# Mutating a minibinder against an archaeal Toprim domain-containing protein

Our starting design was a 65-residue minibinder whose three helices lay against a largely helical surface of its target, an archaeal Toprim domain-containing protein. The structures and outcomes alike were computed predictions, untested by experiment.

Target sequence, possibly a single domain: MKCFIALVKILNPSTFPLRIIIERDVNMNRKKNLSTMEERFFLAARAIKDSITRNLPINEGGSNCPILVEGINDVKCLRVLGFSGIIETVNRGWDRPRMIAYLYETYGSELAIDGLPRIILLMDWDRTGEILQKSFTNQLNSMDVKIDQNLRNILAKQLNFECKTVESIIGFSDSLLKALSQI

Starting binder: QPIKKDEETFRRLYRLFRKVGKKVLGFSPKDIDNPELARKFAKLFYAITPEELEQFEKRLEKLAQ

Backbone model:
Amino acid sequence: MKCFIALVKILNPSTFPLRIIIERDVNMNRKKNLSTMEERFFLAARAIKDSITRNLPINEGGSNCPILVEGINDVKCLRVLGFSGIIETVNRGWDRPRMIAYLYETYGSELAIDGLPRIILLMDWDRTGEILQKSFTNQLNSMDVKIDQNLRNILAKQLNFECKTVESIIGFSDSLLKALSQI
Amino acid sequence: QPIKKDEETFRRLYRLFRKVGKKVLGFSPKDIDNPELARKFAKLFYAITPEELEQFEKRLEKLAQ
């Protein structure tokens, strides 16, 4: 990414550790013979890329869709995957009624400008995450707050063998970043 | 007083980072509104110390004015 390198250079390299300046490019000379694992990672990467766009502010070409995750480690994972919009956390010291009221007051009950549900709901897909996903779905639906479960459904289906949590996706980031660069 | 590595700071500094890229270096929306830039910025943001982040912020603000 030439833009990132140029930006870091004008900020004076002596200000930042050189160890983090440049990520090596992934070699993309692949034939079209994809394995089942590579097909699953391609589908996951596609859903991630589409959601990155939805998460962008409107003035950056997105739909200003927040993503709701469990905690700060999930936020860090999503940032490293390329999300730059609003990410909300469930684990912020609030009880559930306060959290539901906040989401309703902040995001309302209308669809996003792209005609799809506004809040991207992304709890983990382990046992506790499934309970949270269902509970928030039921409560937000009762308030007519529109939620998008598509990203979670695709990640849970395609990455089920590899991980059960949003934060653990980072363990496959090289493979996912490779797939993201292809699309 | 150290700067916090919180979500408000992430979004504010990423916005400044992109503003400098556009204003000072003349990069197009294709280069600036690119998820790969967001990924690299995130790795930088989480890897540096709060003291380095403060110096990073001061330099960005100077260049963005």

Binder residues F17, V20, L25, F27, L37, F56, L60 and L63 covered a hydrophobic patch formed by the target's C3, F4, A6, L7, I10 and L11. The binder's F10, A38, R39, A42 and Y46 met a second stretch, from target K76 to G82. Salt bridges included binder E7 with target R79, and binder R18 with target E60.

Each design mutated the current lead, meaning the best binder so far.

## 1. R11S and E52L

Carrying R11S and E52L, the binder was predicted to attach less firmly. In helix 1, R11 had sat near the like-charged target R79, while E52 in helix 3 had grazed target T15, F16 and P17. Removing a repulsion sounded helpful, yet the variant could not be placed reliably, and the old contacts did not explain why. The starting design remained the lead.

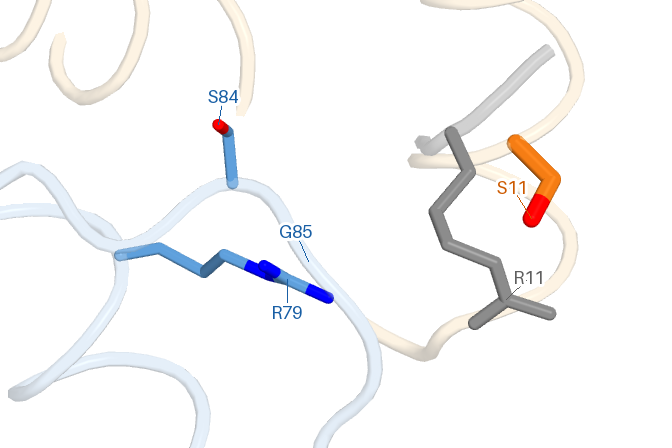
R11S overlaid on the earlier pose near target R79, S84 and G85, with the old side chain gray, the new one orange and target residues blue. Only one of the repeated predictions is pictured each time, with dashes for its possible hydrogen bonds; the description keeps to bonds found in a majority of the models.

## 2. E7D and Q55R

Introduced into the binder, E7D and Q55R gave a greatly improved predicted affinity. In helix 1, the shorter aspartate kept both the contact with target V75 and the salt bridge to R79. In helix 3, Q55 had brushed target T15, whereas arginine found no lasting partner.

Elsewhere, binder K40 and K43 lost their salt bridges to target E23, and K40 paired with D25 instead. Binder A42 gained target V80 and binder L44 gained I21, while binder A47 left I20. This resettling of helix 2 may have helped, but neither mutation could be credited alone. Both were carried forward.

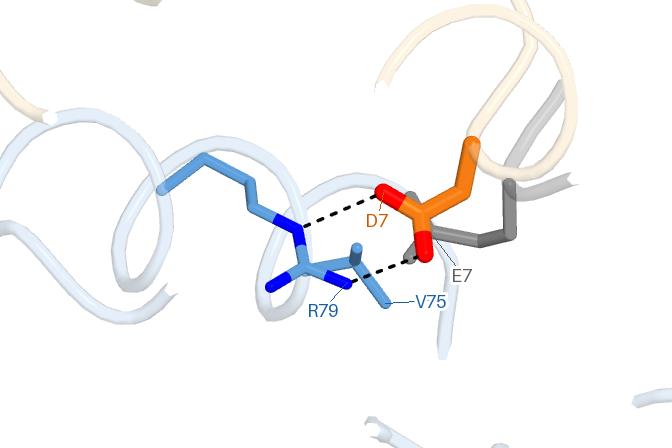
E7D beside target V75 and R79.

## 3. D31Y and L37D

Next came D31Y with L37D, and the predicted call was sharply reduced binding. Loop residue D31 had touched target C3, and L37 in helix 2 had rested against C3 and F4. No dependable binding arrangement emerged. Putting a charge against that hydrophobic patch was a plausible cause, though the bulky tyrosine may have contributed. Neither mutation was kept.

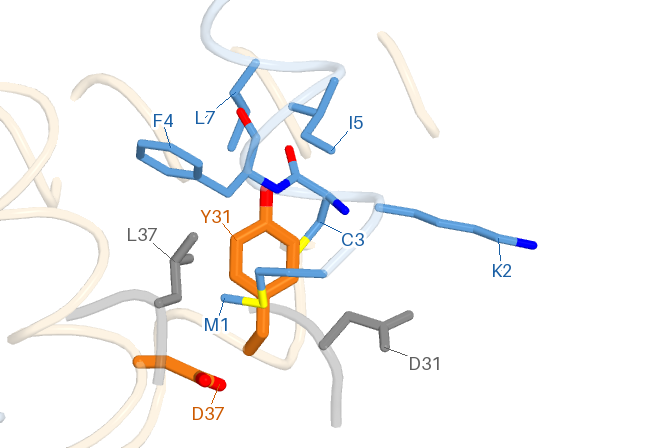
D31Y and L37D overlaid on the earlier pose near target C3, F4 and L7.

## 4. F27A and L60I

So, the F27A and L60I variant versus the current lead: they were predicted to bind about equally. Loop residue F27 had covered target C3 and A6, while alanine only skimmed C3. In helix 3, isoleucine preserved the contact with target L11.

Binder V24 picked up target I10 as binder L63 let go of it, and binder K40 and I48 lost target D25 and P17, respectively. The aromatic ring seemed dispensable in this pairing, but the lead did not change.

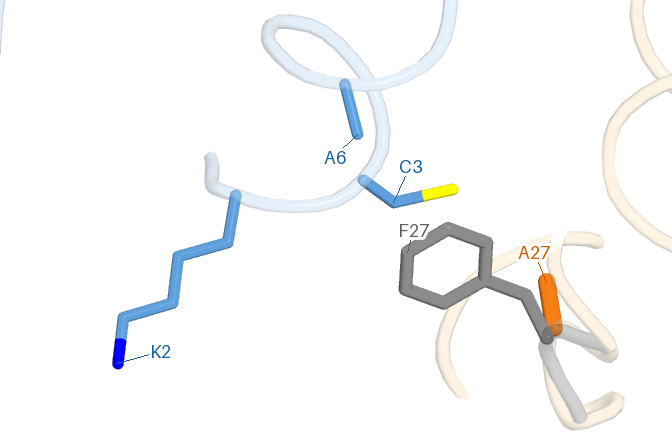
F27A beside target K2, C3 and A6.

## 5. F10I and R39E

With F10I and R39E, the binder was expected to attach far less firmly. F10 in helix 1 had leaned on target R79. R39 in helix 2 had hydrogen-bonded to the backbone of target L81 and lain against L81, G82 and L177. Glutamate cannot donate that bond, and isoleucine lacks a flat ring, so either could explain why the variant had no clear placement. Both were dropped.

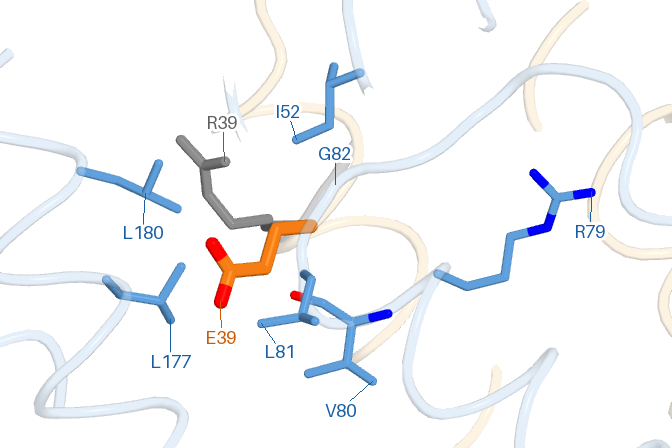
R39E overlaid on the earlier pose near target L81, G82 and L177.

## 6. A42F and L60R

Once introduced, A42F and L60R severely compromised the computed affinity. Little A42 in helix 2 had fitted against target R79 and V80, and L60 had met target L11. The new complex was too uncertain to interpret. Phenylalanine may have crowded a tight space, and arginine probably suited the hydrophobic patch poorly. The lead held.

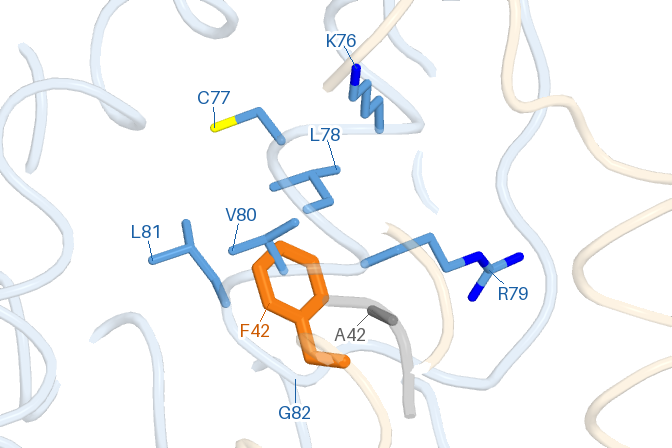
A42F overlaid on the earlier pose near target R79 and V80.

## 7. K43R and R55M

For K43R with R55M, the predicted call was much weaker binding. K43 in helix 2 had touched target V80, while R55 had lacked a regular partner. The variant found no convincing position on the target. With one mutation preserving charge and the other removing no stable contact, the interface offered little explanation. Neither went forward.

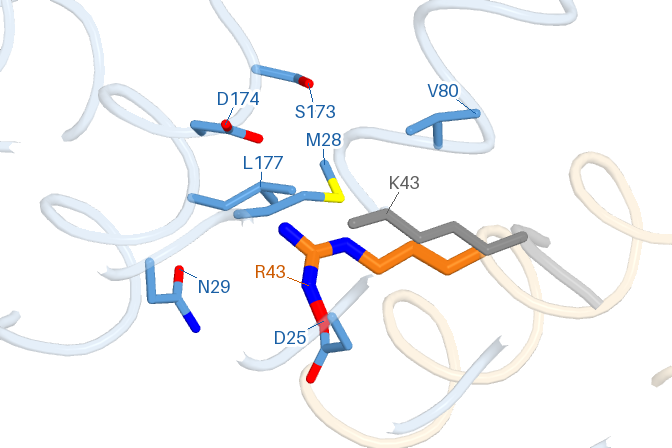
K43R with target D25, V80, D174 and L177.

## 8. P29E and K40N

So, P29E and K40N against the current lead: the variant was modelled as binding far more weakly. Loop residue P29 had made no persistent contact, but K40 in helix 2 had stretched along target M1 and F4 and paired with D25. No trustworthy fit was found. Asparagine's shorter, neutral side chain may have cost those interactions, or losing proline may have loosened the loop. The pair was discarded.

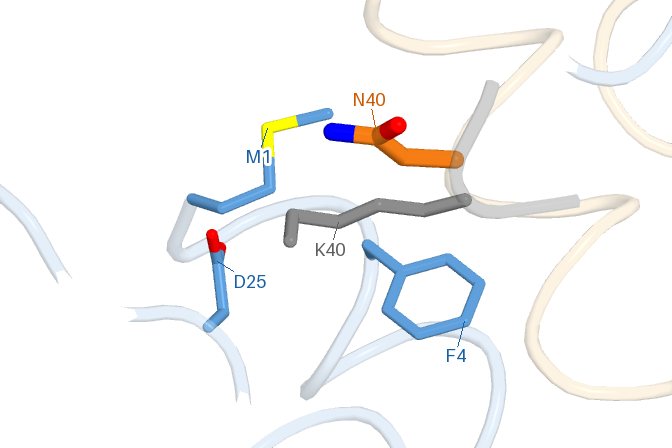
K40N overlaid on the earlier pose near target M1, F4 and D25.

## 9. D7E and I48M

Carrying D7E and I48M, the binder was predicted to hold on much less firmly. D7 had engaged target V75 and R79, and loop residue I48 had nestled against target F16 and P17. The variant's position was unresolved. Glutamate had made the same contacts as aspartate in the starting design, so the reversal alone was not a clear explanation, and flexible methionine may have mattered too. The lead stayed.

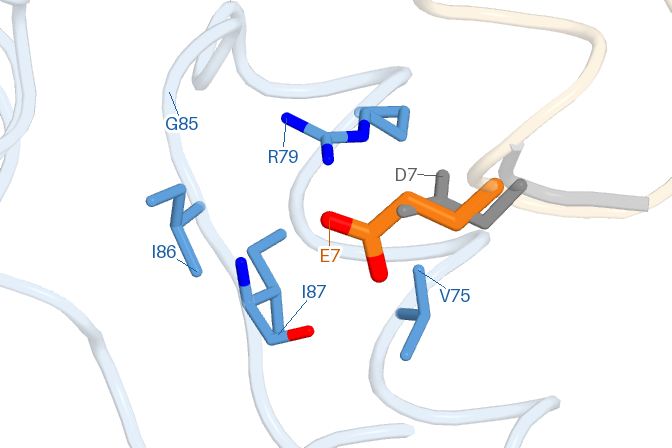
D7E overlaid on the earlier pose near target V75 and R79.

## 10. F10W and R18Y

Introduced together, F10W and R18Y gave a far lower predicted affinity. Both sat in helix 1, where F10 had contacted target R79 and R18 had formed a salt bridge with target E60. The model could not settle on a complex. Tyrosine lacks the charge for that bridge, and tryptophan may have been too large. Neither was retained.

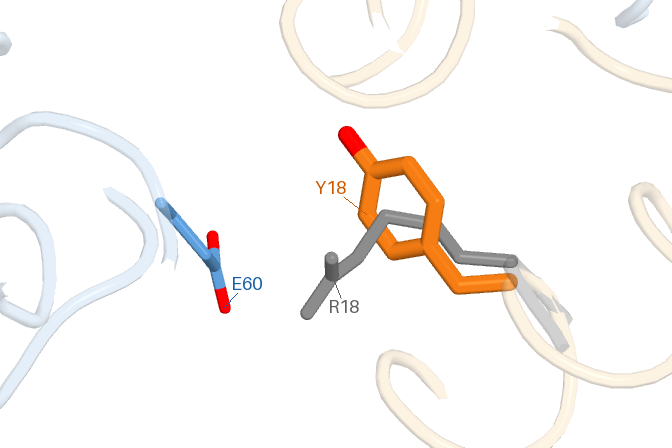
R18Y overlaid on the earlier pose near target E60.

## 11. G21I and P35S

Then came G21I with P35S, and the prediction was greatly reduced binding. G21 in helix 1 had lightly touched target L7, and P35 in helix 2 had rested on target I52. Neither replacement held a contact. The binder shifted, separating its F17, V20 and L25 from target F4, L7 and A6, respectively. Isoleucine may have needed more room than glycine left, though the proline's loss could also have counted. The lead was unchanged.

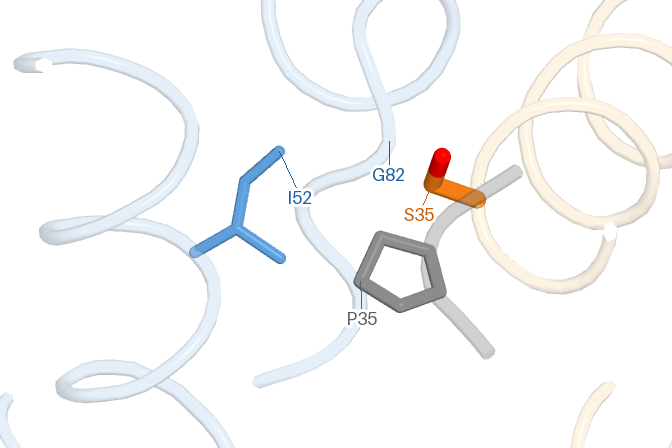
P35S with target I52 and G82.

## 12. R18K and D31E

So, the R18K and D31E variant versus the current lead: the variant was predicted to bind tighter. Lysine kept helix 1's salt bridge to target E60, while in the loop, glutamate only grazed target C3, which aspartate had contacted more fully. Binder K40 lost its bridge to target D25, and binder I48 lost target P17.

Easing a carboxylate away from the hydrophobic patch might have helped, but the contacts did not clearly explain the gain. This design became the current lead.

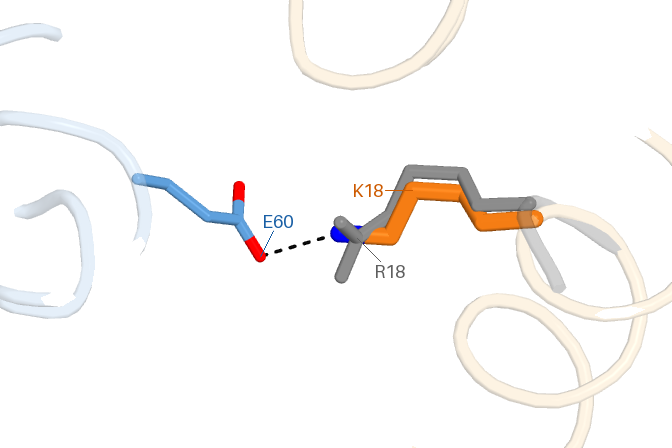
R18K beside target E60.

## 13. E54T and L60I

Bearing E54T and L60I, the binder was expected to attach far less firmly. In helix 3, E54 had had no consistent target partner, while L60 had touched target L11. No reliable arrangement emerged. Since L60I had been tolerated in design 4, threonine's weaker preference for helices or the different surrounding sequence may have mattered. Both mutations were set aside.

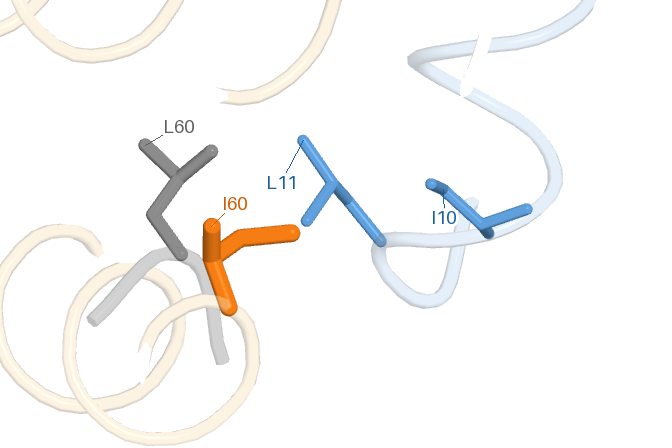
L60I overlaid on the earlier pose near target I10 and L11.

## 14. P50G and L63F

Put into the binder, P50G and L63F left the modelled affinity badly compromised. P50, early in helix 3, had made no lasting target contact, and L63, near the far end, had lain against target I10. The variant's placement was uncertain. Glycine may have frayed the helix, or phenylalanine may have fitted poorly. The lead stood.

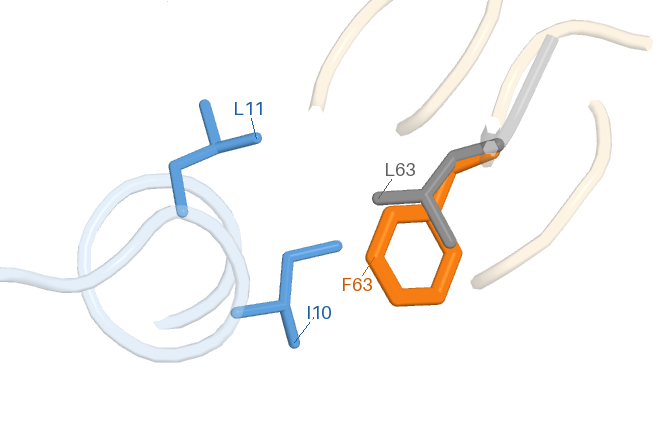
L63F overlaid on the earlier pose near target I10 and L11.

## 15. D33N and L60I

For D33N with L60I, the predicted call was a large drop in binding. Loop residue D33 had sat against target E60 despite their like charges, and L60 had met target L11. Neutralizing the aspartate should have eased repulsion, yet no credible complex appeared. The shared L60I suggested that this lead might prefer leucine there, as in design 13, but it was never tried alone. Neither mutation was kept.

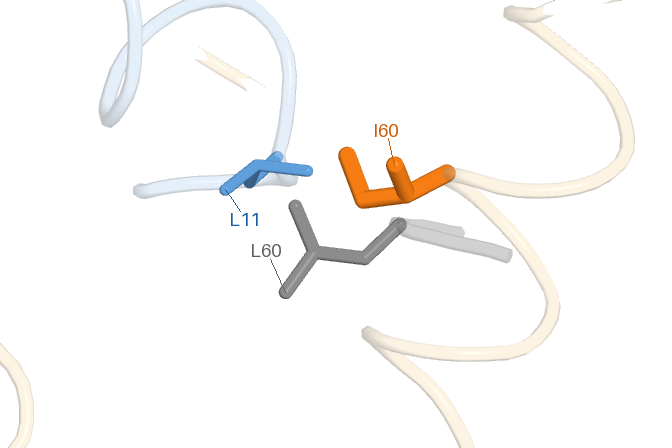
L60I overlaid on the earlier pose beside target L11.

## 16. P35G and E52R

So, P35G and E52R versus the current lead: the variant was predicted to bind far more weakly. Proline had rested on target I52, whereas glycine merely brushed I52 and G82. In helix 3, E52 had skimmed target T15, and arginine made only glancing contact with T15, F16 and P17. Losing proline's contact and rigidity would fit both this result and design 11, though neither isolated it. The lead remained.

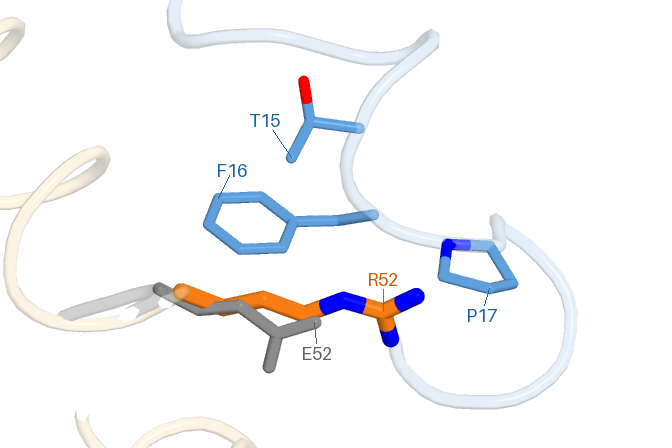
E52R beside target T15, F16 and P17.

## The overall best design

Design 12 finished best, carrying E7D, R18K, D31E and Q55R. Its interface was modelled with confidence, and its predicted binding was far better than the starting design's.

Final binder: QPIKKDDETFRRLYRLFKKVGKKVLGFSPKEIDNPELARKFAKLFYAITPEELERFEKRLEKLAQ

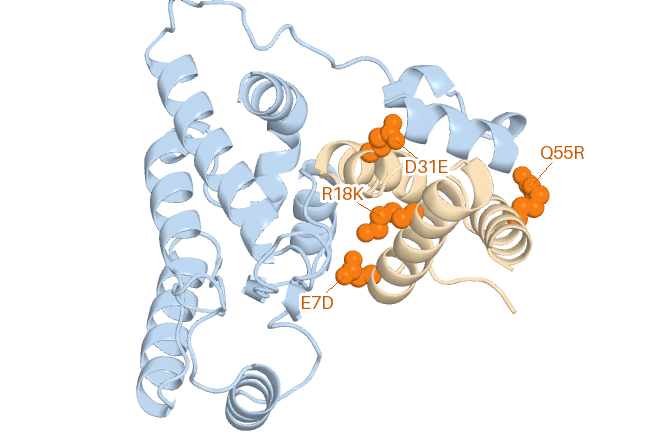
The final complex, with the target pale blue, the binder pale orange and the side chains of E7D, R18K, D31E and Q55R as orange spheres.

## What this target wanted from a binder

The predictions favored hydrophobic cover for the target's C3 to L11 stretch, supplied by binder F17, V20, L25, L37, F56, L60 and L63, with F27 apparently more negotiable. Against target K76 to G82, they favored phenylalanine at binder position 10, a small residue at 42 and a hydrogen-bonding arginine at 39. The best binder also kept P35 against target I52, K40 along target M1 and F4, and I48 on target F16.

For charge, the predictions favored an acid at binder position 7 facing target R79 and a base at 18 facing target E60. Aspartate and lysine did best, accompanied by binder R55 and E31.

Because mutations came in pairs, these preferences remained inferences. The changes to avoid appeared to be charges against the hydrophobic patch, extra bulk at binder positions 21 and 42, and replacement of the binder's prolines at 29, 35 and 50.